# Editing a nanobody against an Aeromonas N-acetyltransferase domain

The target, from an Aeromonas N-acetyltransferase domain-containing protein: MQIRPFTPADTEAVLAIWLEASLQAHHFIEPAYWHANLAPMREIYLPAADSQVICRNEQVLGFYSLHEGALAALFVAPAQQGKGLGKALLEHAKGQLPTLRLQVYQQNRTACDFYRAQGFQVAADAVDPHTGCAEWVMVWPAQA

The starting nanobody (VHH): EVQLVESGGGLVQAGGSLRLSCVASGIDISSNLTAWYRQPPGNERDWVATIGRGRRYYADSVKGRFTVSRDNAKNTLYLQMNSLEPEDTATYYCWDMKNNIWGQGTLVTVSS

In silico complex, binder last:
Amino acid sequence: MQIRPFTPADTEAVLAIWLEASLQAHHFIEPAYWHANLAPMREIYLPAADSQVICRNEQVLGFYSLHEGALAALFVAPAQQGKGLGKALLEHAKGQLPTLRLQVYQQNRTACDFYRAQGFQVAADAVDPHTGCAEWVMVWPAQA
Amino acid sequence: EVQLVESGGGLVQAGGSLRLSCVASGIDISSNLTAWYRQPPGNERDWVATIGRGRRYYADSVKGRFTVSRDNAKNTLYLQMNSLEPEDTATYYCWDMKNNIWGQGTLVTVSS
């Protein structure tokens, strides 16, 4: 199991993970939304982000992206979830910046619980202007 | 040598049914996200349905009328289209997400 920098050769694997994980975790948002965002992900967001992939035997199993000081994405392939890969990716991200900020849909209870368990705390409410869904702004580290 | 080939398109009256097939060669689609898109005449390609490892997703315009399925032994993706409407007229394309590969399309024309 290895975490390494994202390269353009990883693009389609990362998009497959992002799409499948988003469809599964965000069933409260229309699937068409996630399909419509494949092109922006490929063409704008991934090229603009600092991303790392977690691999086993050259197979990409998950990734995270940093953009402008925020954790913009953290995804693990659904078949590989619950095996500590998300925690490993997040610990790697924590090593890159003294603080992390993210936004997570309030309806994604599993992700909210995961981030709380990893030392994040809610700092504010927000609304995703693209989906209209409520989010929490979470920050790490939590205040003692 | 990787190829997706669609078939089963044709002319059908409104209210009718068609079943589209997409045969994959050179890749194994059995565990991939694979999807159907369609391109109405003069318009952009629109997403229709996706199948993954046991989950199926549909655009609102086709829910309840279309069913996506996959036969892994035949390496084939299907789209069963029922209660067809003239607005379903389009060229239908098969897509494999992992490899970002498209078929050549099969034309479906729904007459009123």

The site on the target is mostly helical. L15, A16, L19, L23 and L38 offer hydrophobic surface, as do P31 and A32 near H35, while E12, E20, Q24, R42 and the loop residue E30 supply polar and charged groups. Residues are numbered sequentially along each chain, not by an antibody scheme. All structures and effects on binding here are computed, so they are presumably sensible estimates but not measurements.

In the starting binder, L33 of CDR1 and W95 and M97 of CDR3 lie against target leucines. Framework W47 and CDR2 residue T50 hydrogen-bond to target H35, and the binder's R53, R55 and Y57 reach target E20, Q24 and L23, respectively. Each variant is made from the best design so far, called the working design, and compared with it.

## G54S

It would seem that G54S leaves predicted affinity about where it was. Neither glycine nor serine at this CDR2 position makes a lasting contact with the target, so the added hydroxyl apparently has no partner. The edit is not kept.

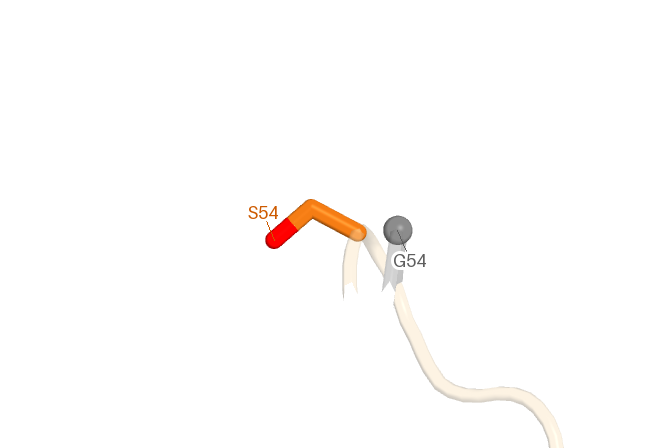
G54S is shown with no target residue near enough to draw; in the close-ups, old side chains are gray, new ones orange and target residues blue. The close-ups each come from a single predicted structure, whose polar contacts are dashed; the text follows the consensus of the predictions, so the two can differ.

## L33I and R53P

Compared with the working design, the binder carrying L33I and R53P shows a large loss of predicted affinity. Binder L33 rests on target L19 and E20, while R53 forms a salt bridge with E20 and touches target A79. The variant cannot be placed reliably on the target, so its contacts are unknown. Isoleucine moves a branch nearer the backbone, and proline removes a charge and restricts the loop. Either could contribute, and neither is kept.

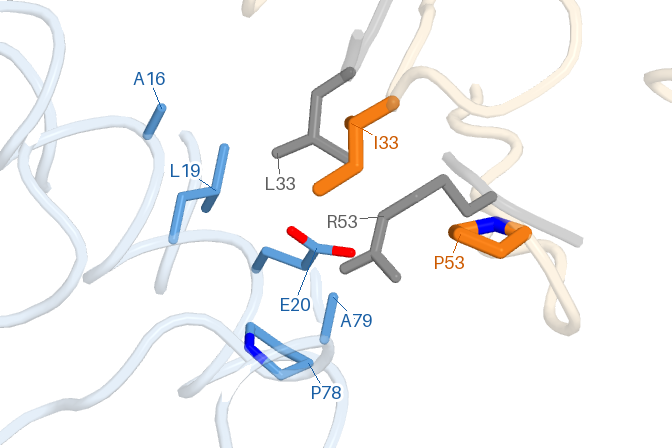
L33I and R53P appear with target A16, L19, E20, P78 and A79.

## R53M and Y58V

Engineered into the working design, R53M and Y58V are predicted to loosen binding greatly. Methionine is long and flexible like arginine but cannot form the salt bridge to target E20. Binder Y58 has no regular target contact, though its ring may support CDR2 in a way valine cannot. No dependable complex emerges to distinguish these explanations, and both edits are dropped.

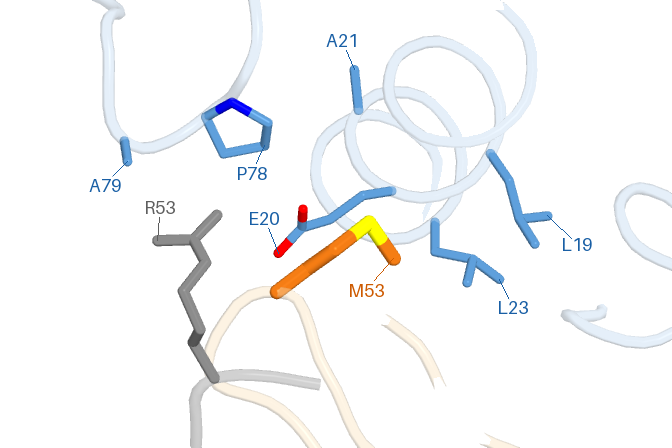
R53M is overlaid on the working design's pose, near target L19, E20, L23 and A79.

## G52T, R53P and M97L

The variant with G52T, R53P and M97L is classed by prediction as strongly affinity-lowering. In CDR2, a glycine with no steady target contact gains a branched side chain, and the arginine paired with target E20 disappears. In CDR3, leucine replaces a methionine lying across target L15, A16, L19 and L38. The new binding geometry is uncertain, and no single edit can be blamed. The working design stands.

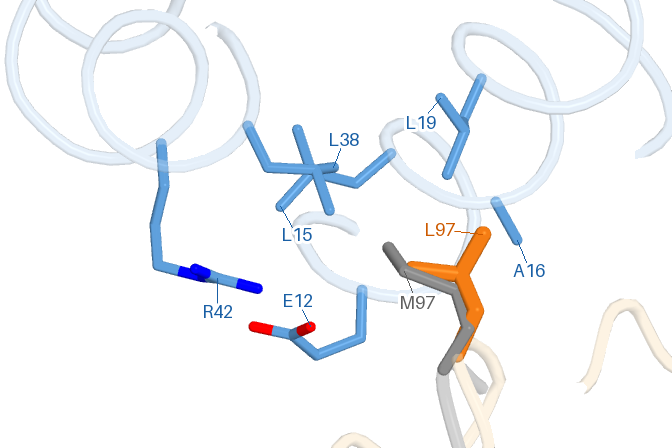
M97L is shown among target E12, L15, A16, L19, L38 and R42.

## G52T and R53P

Checked in silico, G52T with R53P looks like a major downgrade, again without a trustworthy binding arrangement. Binder M97 is intact here, so the CDR2 pair is enough to cause a loss. In this sequence, the loop may depend on its salt bridge to target E20, or may adapt poorly to added stiffness. The pair is set aside.

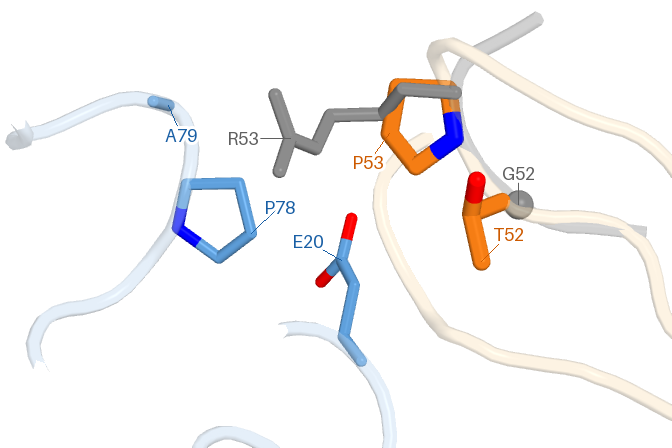
G52T and R53P appear beside target E20, P78 and A79.

## L33M, T50V and Y58F

Should L33M, T50V and Y58F be adopted, the target is expected to be held far more weakly. Valine resembles threonine in shape but lacks the hydroxyl, so the hydrogen bond from binder T50 to target H35 is a plausible casualty. Methionine also changes the side chain facing target L19 and E20, and phenylalanine removes a hydroxyl with no steady target partner. The variant finds no convincing fit, the cause stays open, and all three edits are discarded.

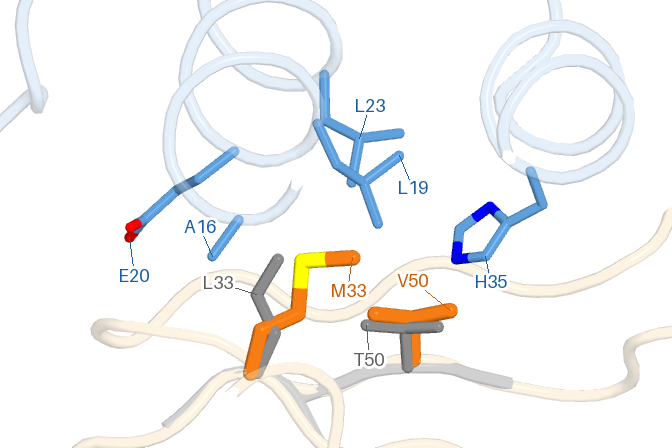
L33M and T50V are overlaid on the working design's pose, with target A16, L19, E20, L23 and H35.

## G52T

It would seem that G52T alone leaves predicted affinity higher. Where glycine makes no lasting contact, threonine rests against target E20. Elsewhere, binder Y37 gains a hydrogen bond to target H35 and binder T50 packs against the same histidine, suggesting that the small addition helps seat the interface. G52T enters the working design.

This variant also clarifies the G52T and R53P pair. The two designs differ only at position 53, so in that setting R53P accounts for the loss.

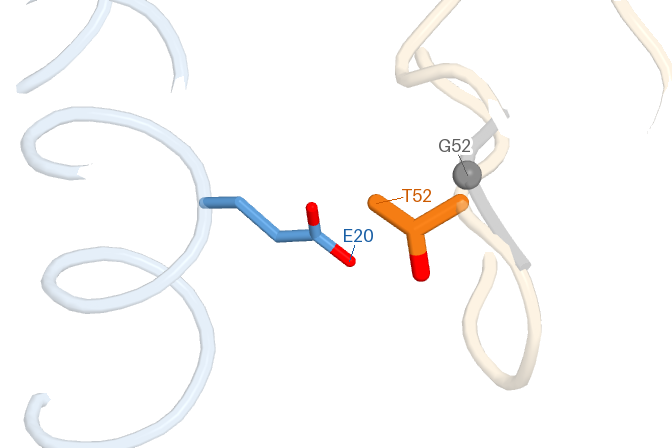
G52T is shown next to target E20.

## T50V and R55H

Compared with the working design, the binder carrying T50V and R55H shows a steep fall in computed affinity. Binder T50 both touches and hydrogen-bonds to target H35, and R55 lies against target Q24. Their replacements cannot be located with confidence. A second loss involving T50V fits a need for the hydroxyl, although the shorter histidine at position 55 could also be responsible. Neither edit is retained.

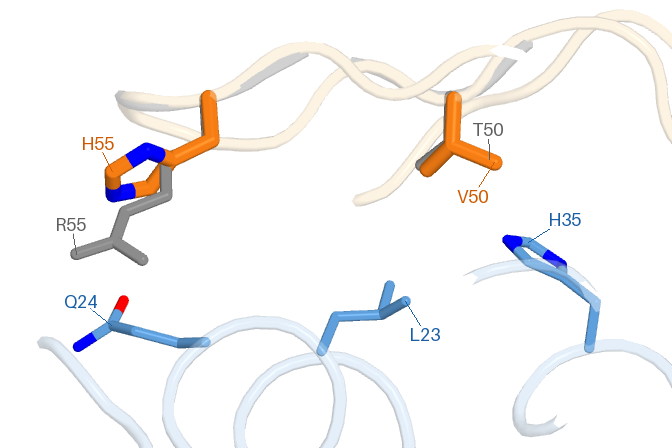
T50V and R55H are overlaid on the working design's pose, with target L23, Q24 and H35.

## L33I and M97L

Engineered into the working design, L33I and M97L tighten modelled binding. Binder position 33 keeps target E20 and trades L19 for A16. Position 97, which by now touches target L15, A16 and L38, trades L38 for L19. The branched side chains may fit this hydrophobic helix face better, though their separate contributions are unknown.

The gain comes despite the loss of binder Y37's hydrogen bond and T50's packing at target H35, and of a contact between binder W95 and target L19. Both edits are carried forward. Each appeared earlier in a losing variant alongside R53P, which shows how little a failed combination says about its members.

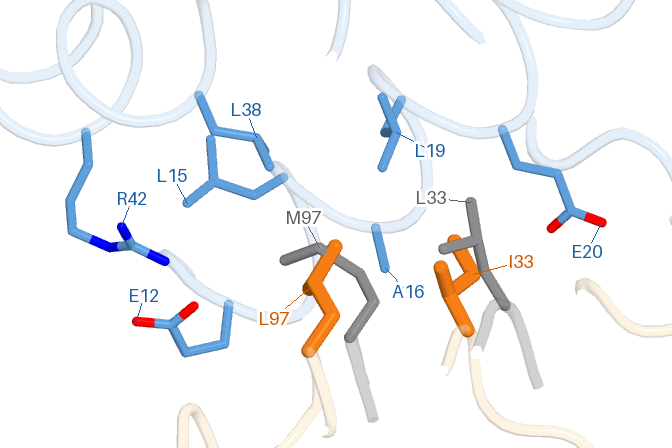
L33I and M97L appear with target L15, A16, L19, E20 and L38.

## R55L

Variant R55L is classed by prediction as sharply affinity-lowering. The CDR2 arginine lies against target Q24, whereas the leucine variant has no well-defined placement. A bulky, purely hydrophobic group may suit this polar neighborhood poorly, but the old contact alone does not explain so large an effect. The edit is rejected.

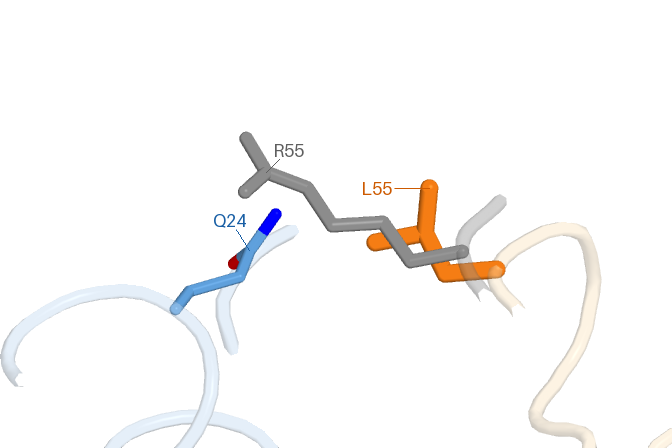
R55L is shown beside target Q24.

## T50N and N100R

Checked in silico, T50N with N100R looks like a severe step down. Asparagine can form hydrogen bonds, but its geometry may not reproduce the bond from binder T50 to target H35. In CDR3, N100 only grazes target E12 and R42, so an arginine there could meet repulsion as well as attraction. With no reliable model of the complex these remain conjectures, and the working design is unchanged.

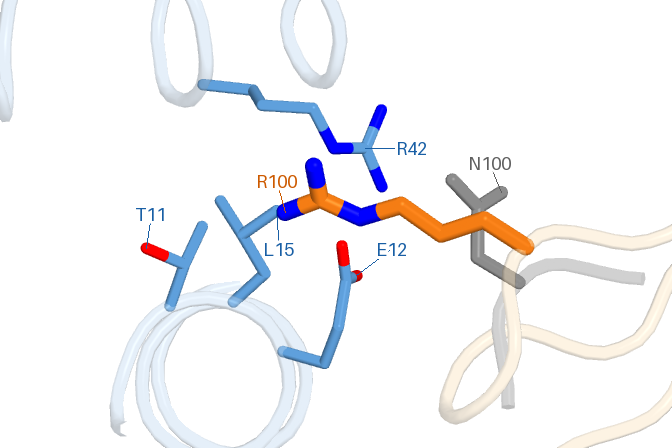
N100R is overlaid on the working design's pose, near target T11, E12, L15 and R42.

## Y57L and N100A

Should Y57L and N100A be adopted, the predicted hold on the target will be much weaker. Binder Y57 spans target L23 and P31, a surface that leucine may cover less well than a flat ring does. Alanine trims a side chain that only brushes target E12 and R42. The tyrosine seems the likelier loss, but the edits are not separated and the variant's contacts are unresolved. Both are left behind.

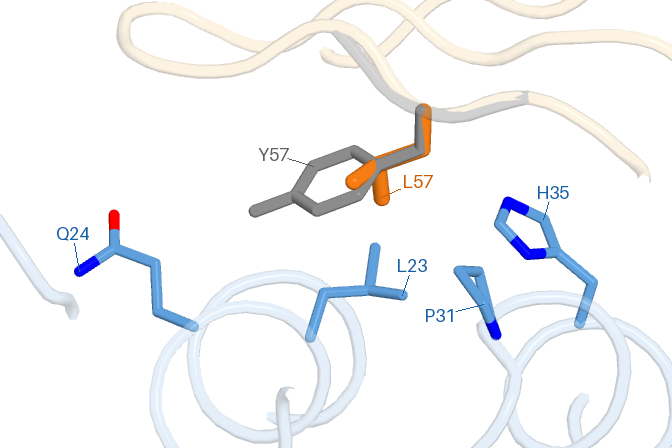
Y57L is overlaid on the working design's pose, with target L23, Q24, P31 and H35.

## T52D

It would seem that T52D leaves predicted affinity far lower. Binder T52 sits against target E20, so aspartate would bring one negative charge up to another. Repulsion is the natural inference, although the variant yields no credible complex in which to see it. Threonine stays.

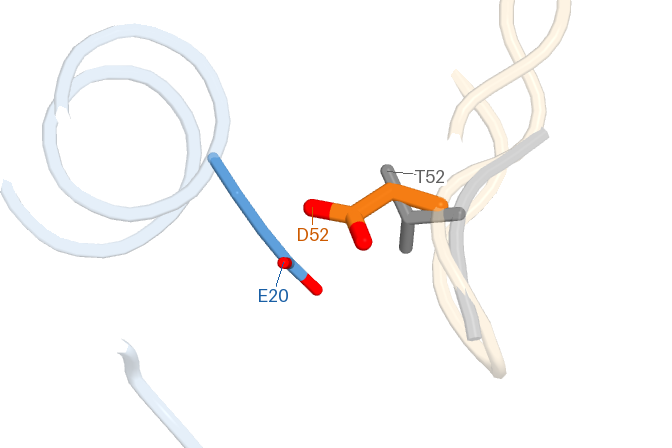
T52D is overlaid on the working design's pose, beside target E20.

## G54S and K98Q

Compared with the working design, the binder carrying G54S and K98Q shows a gain in predicted affinity. Serine lightly touches target Q24, where glycine had no stable contact. In CDR3, a lysine that skims target E12 gives way to a glutamine resting on target A16. The earlier neutral result for G54S makes K98Q the tempting explanation, but that result comes from a different background and cannot settle the credit. Both edits join the working design.

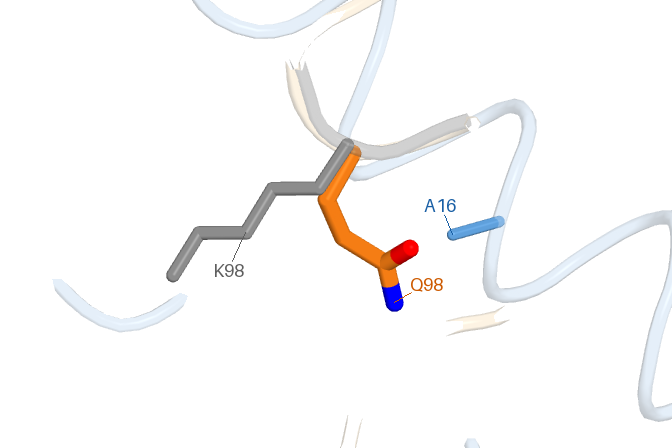
K98Q is shown with target A16.

## S31G, R53P and R55G

Engineered into the working design, S31G, R53P and R55G are predicted to tighten binding. Position 31 in CDR1 has no persistent target contact before or after. Binder R53 by now only grazes target E20 and A79, and the proline replacing it packs against E20. Glycine at position 55 gives up the contact with target Q24. Meanwhile, binder S54 gains hydrogen bonds to target E20 through both backbone and side chain.

R53P, harmful earlier, is thus part of an improvement. A reasonable inference is that there is no longer a salt bridge to lose, and that proline and a flexible glycine let the loop present S54 to the glutamate. No variant isolates these roles. All three edits are kept.

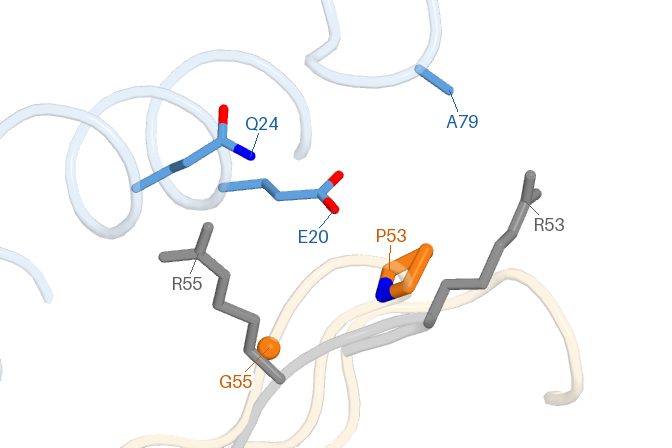
R53P and R55G appear with target E20, Q24 and A79.

## The final design

The best design overall carries S31G, L33I, G52T, R53P, G54S, R55G, M97L and K98Q. It is predicted to bind far better than the starting nanobody, and its interface is modelled with confidence.

Its sequence: EVQLVESGGGLVQAGGSLRLSCVASGIDISGNITAWYRQPPGNERDWVATITPSGRYYADSVKGRFTVSRDNAKNTLYLQMNSLEPEDTATYYCWDLQNNIWGQGTLVTVSS

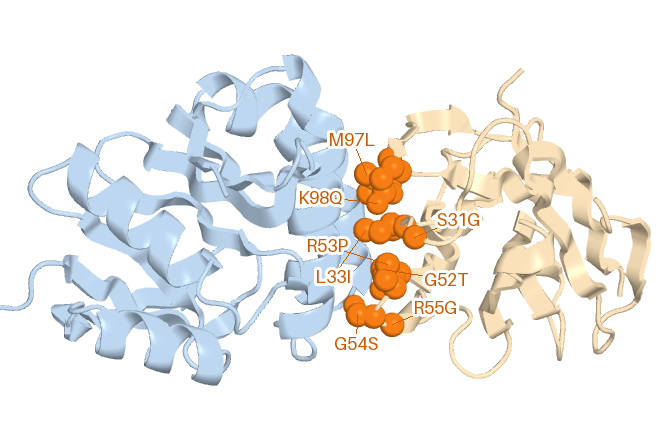
The final complex has the target in pale blue and the binder in pale orange, with side chains that differ from the start as orange spheres.

## What this target wants from a binder

The predictions favor branched hydrophobic side chains on the target's L15, A16 and L19 surface, supplied by binder I33 and L97. Alongside them, binder Q98 meets target A16, W95 meets target L38, and N100 meets target E12. Aromatic rings cover the rest of the site, with binder Y57 on target L23 and P31, and W47 on target P31, A32 and H35. That histidine keeps its hydrogen bonds to binder W47 and T50. W47 and W95 are never varied, nor is binder D60, which remains near the like charge of target E30.

At target E20, the predictions favor a compact, uncharged CDR2 segment, with T52 and P53 for packing and S54 for hydrogen bonding, followed by G55. These residues are best treated as a unit, since every variant that replaces binder R53 without S54 and G55 fares much worse.

The clearest things to avoid in the binder are aspartate at position 52 and leucine at position 55. Replacing T50, Y57, Y58 or N100 also accompanies large predicted losses, though only in combination with other edits, so the cautious choice is to keep them, particularly the small hydroxyl side chain at 50 and the ring at 57.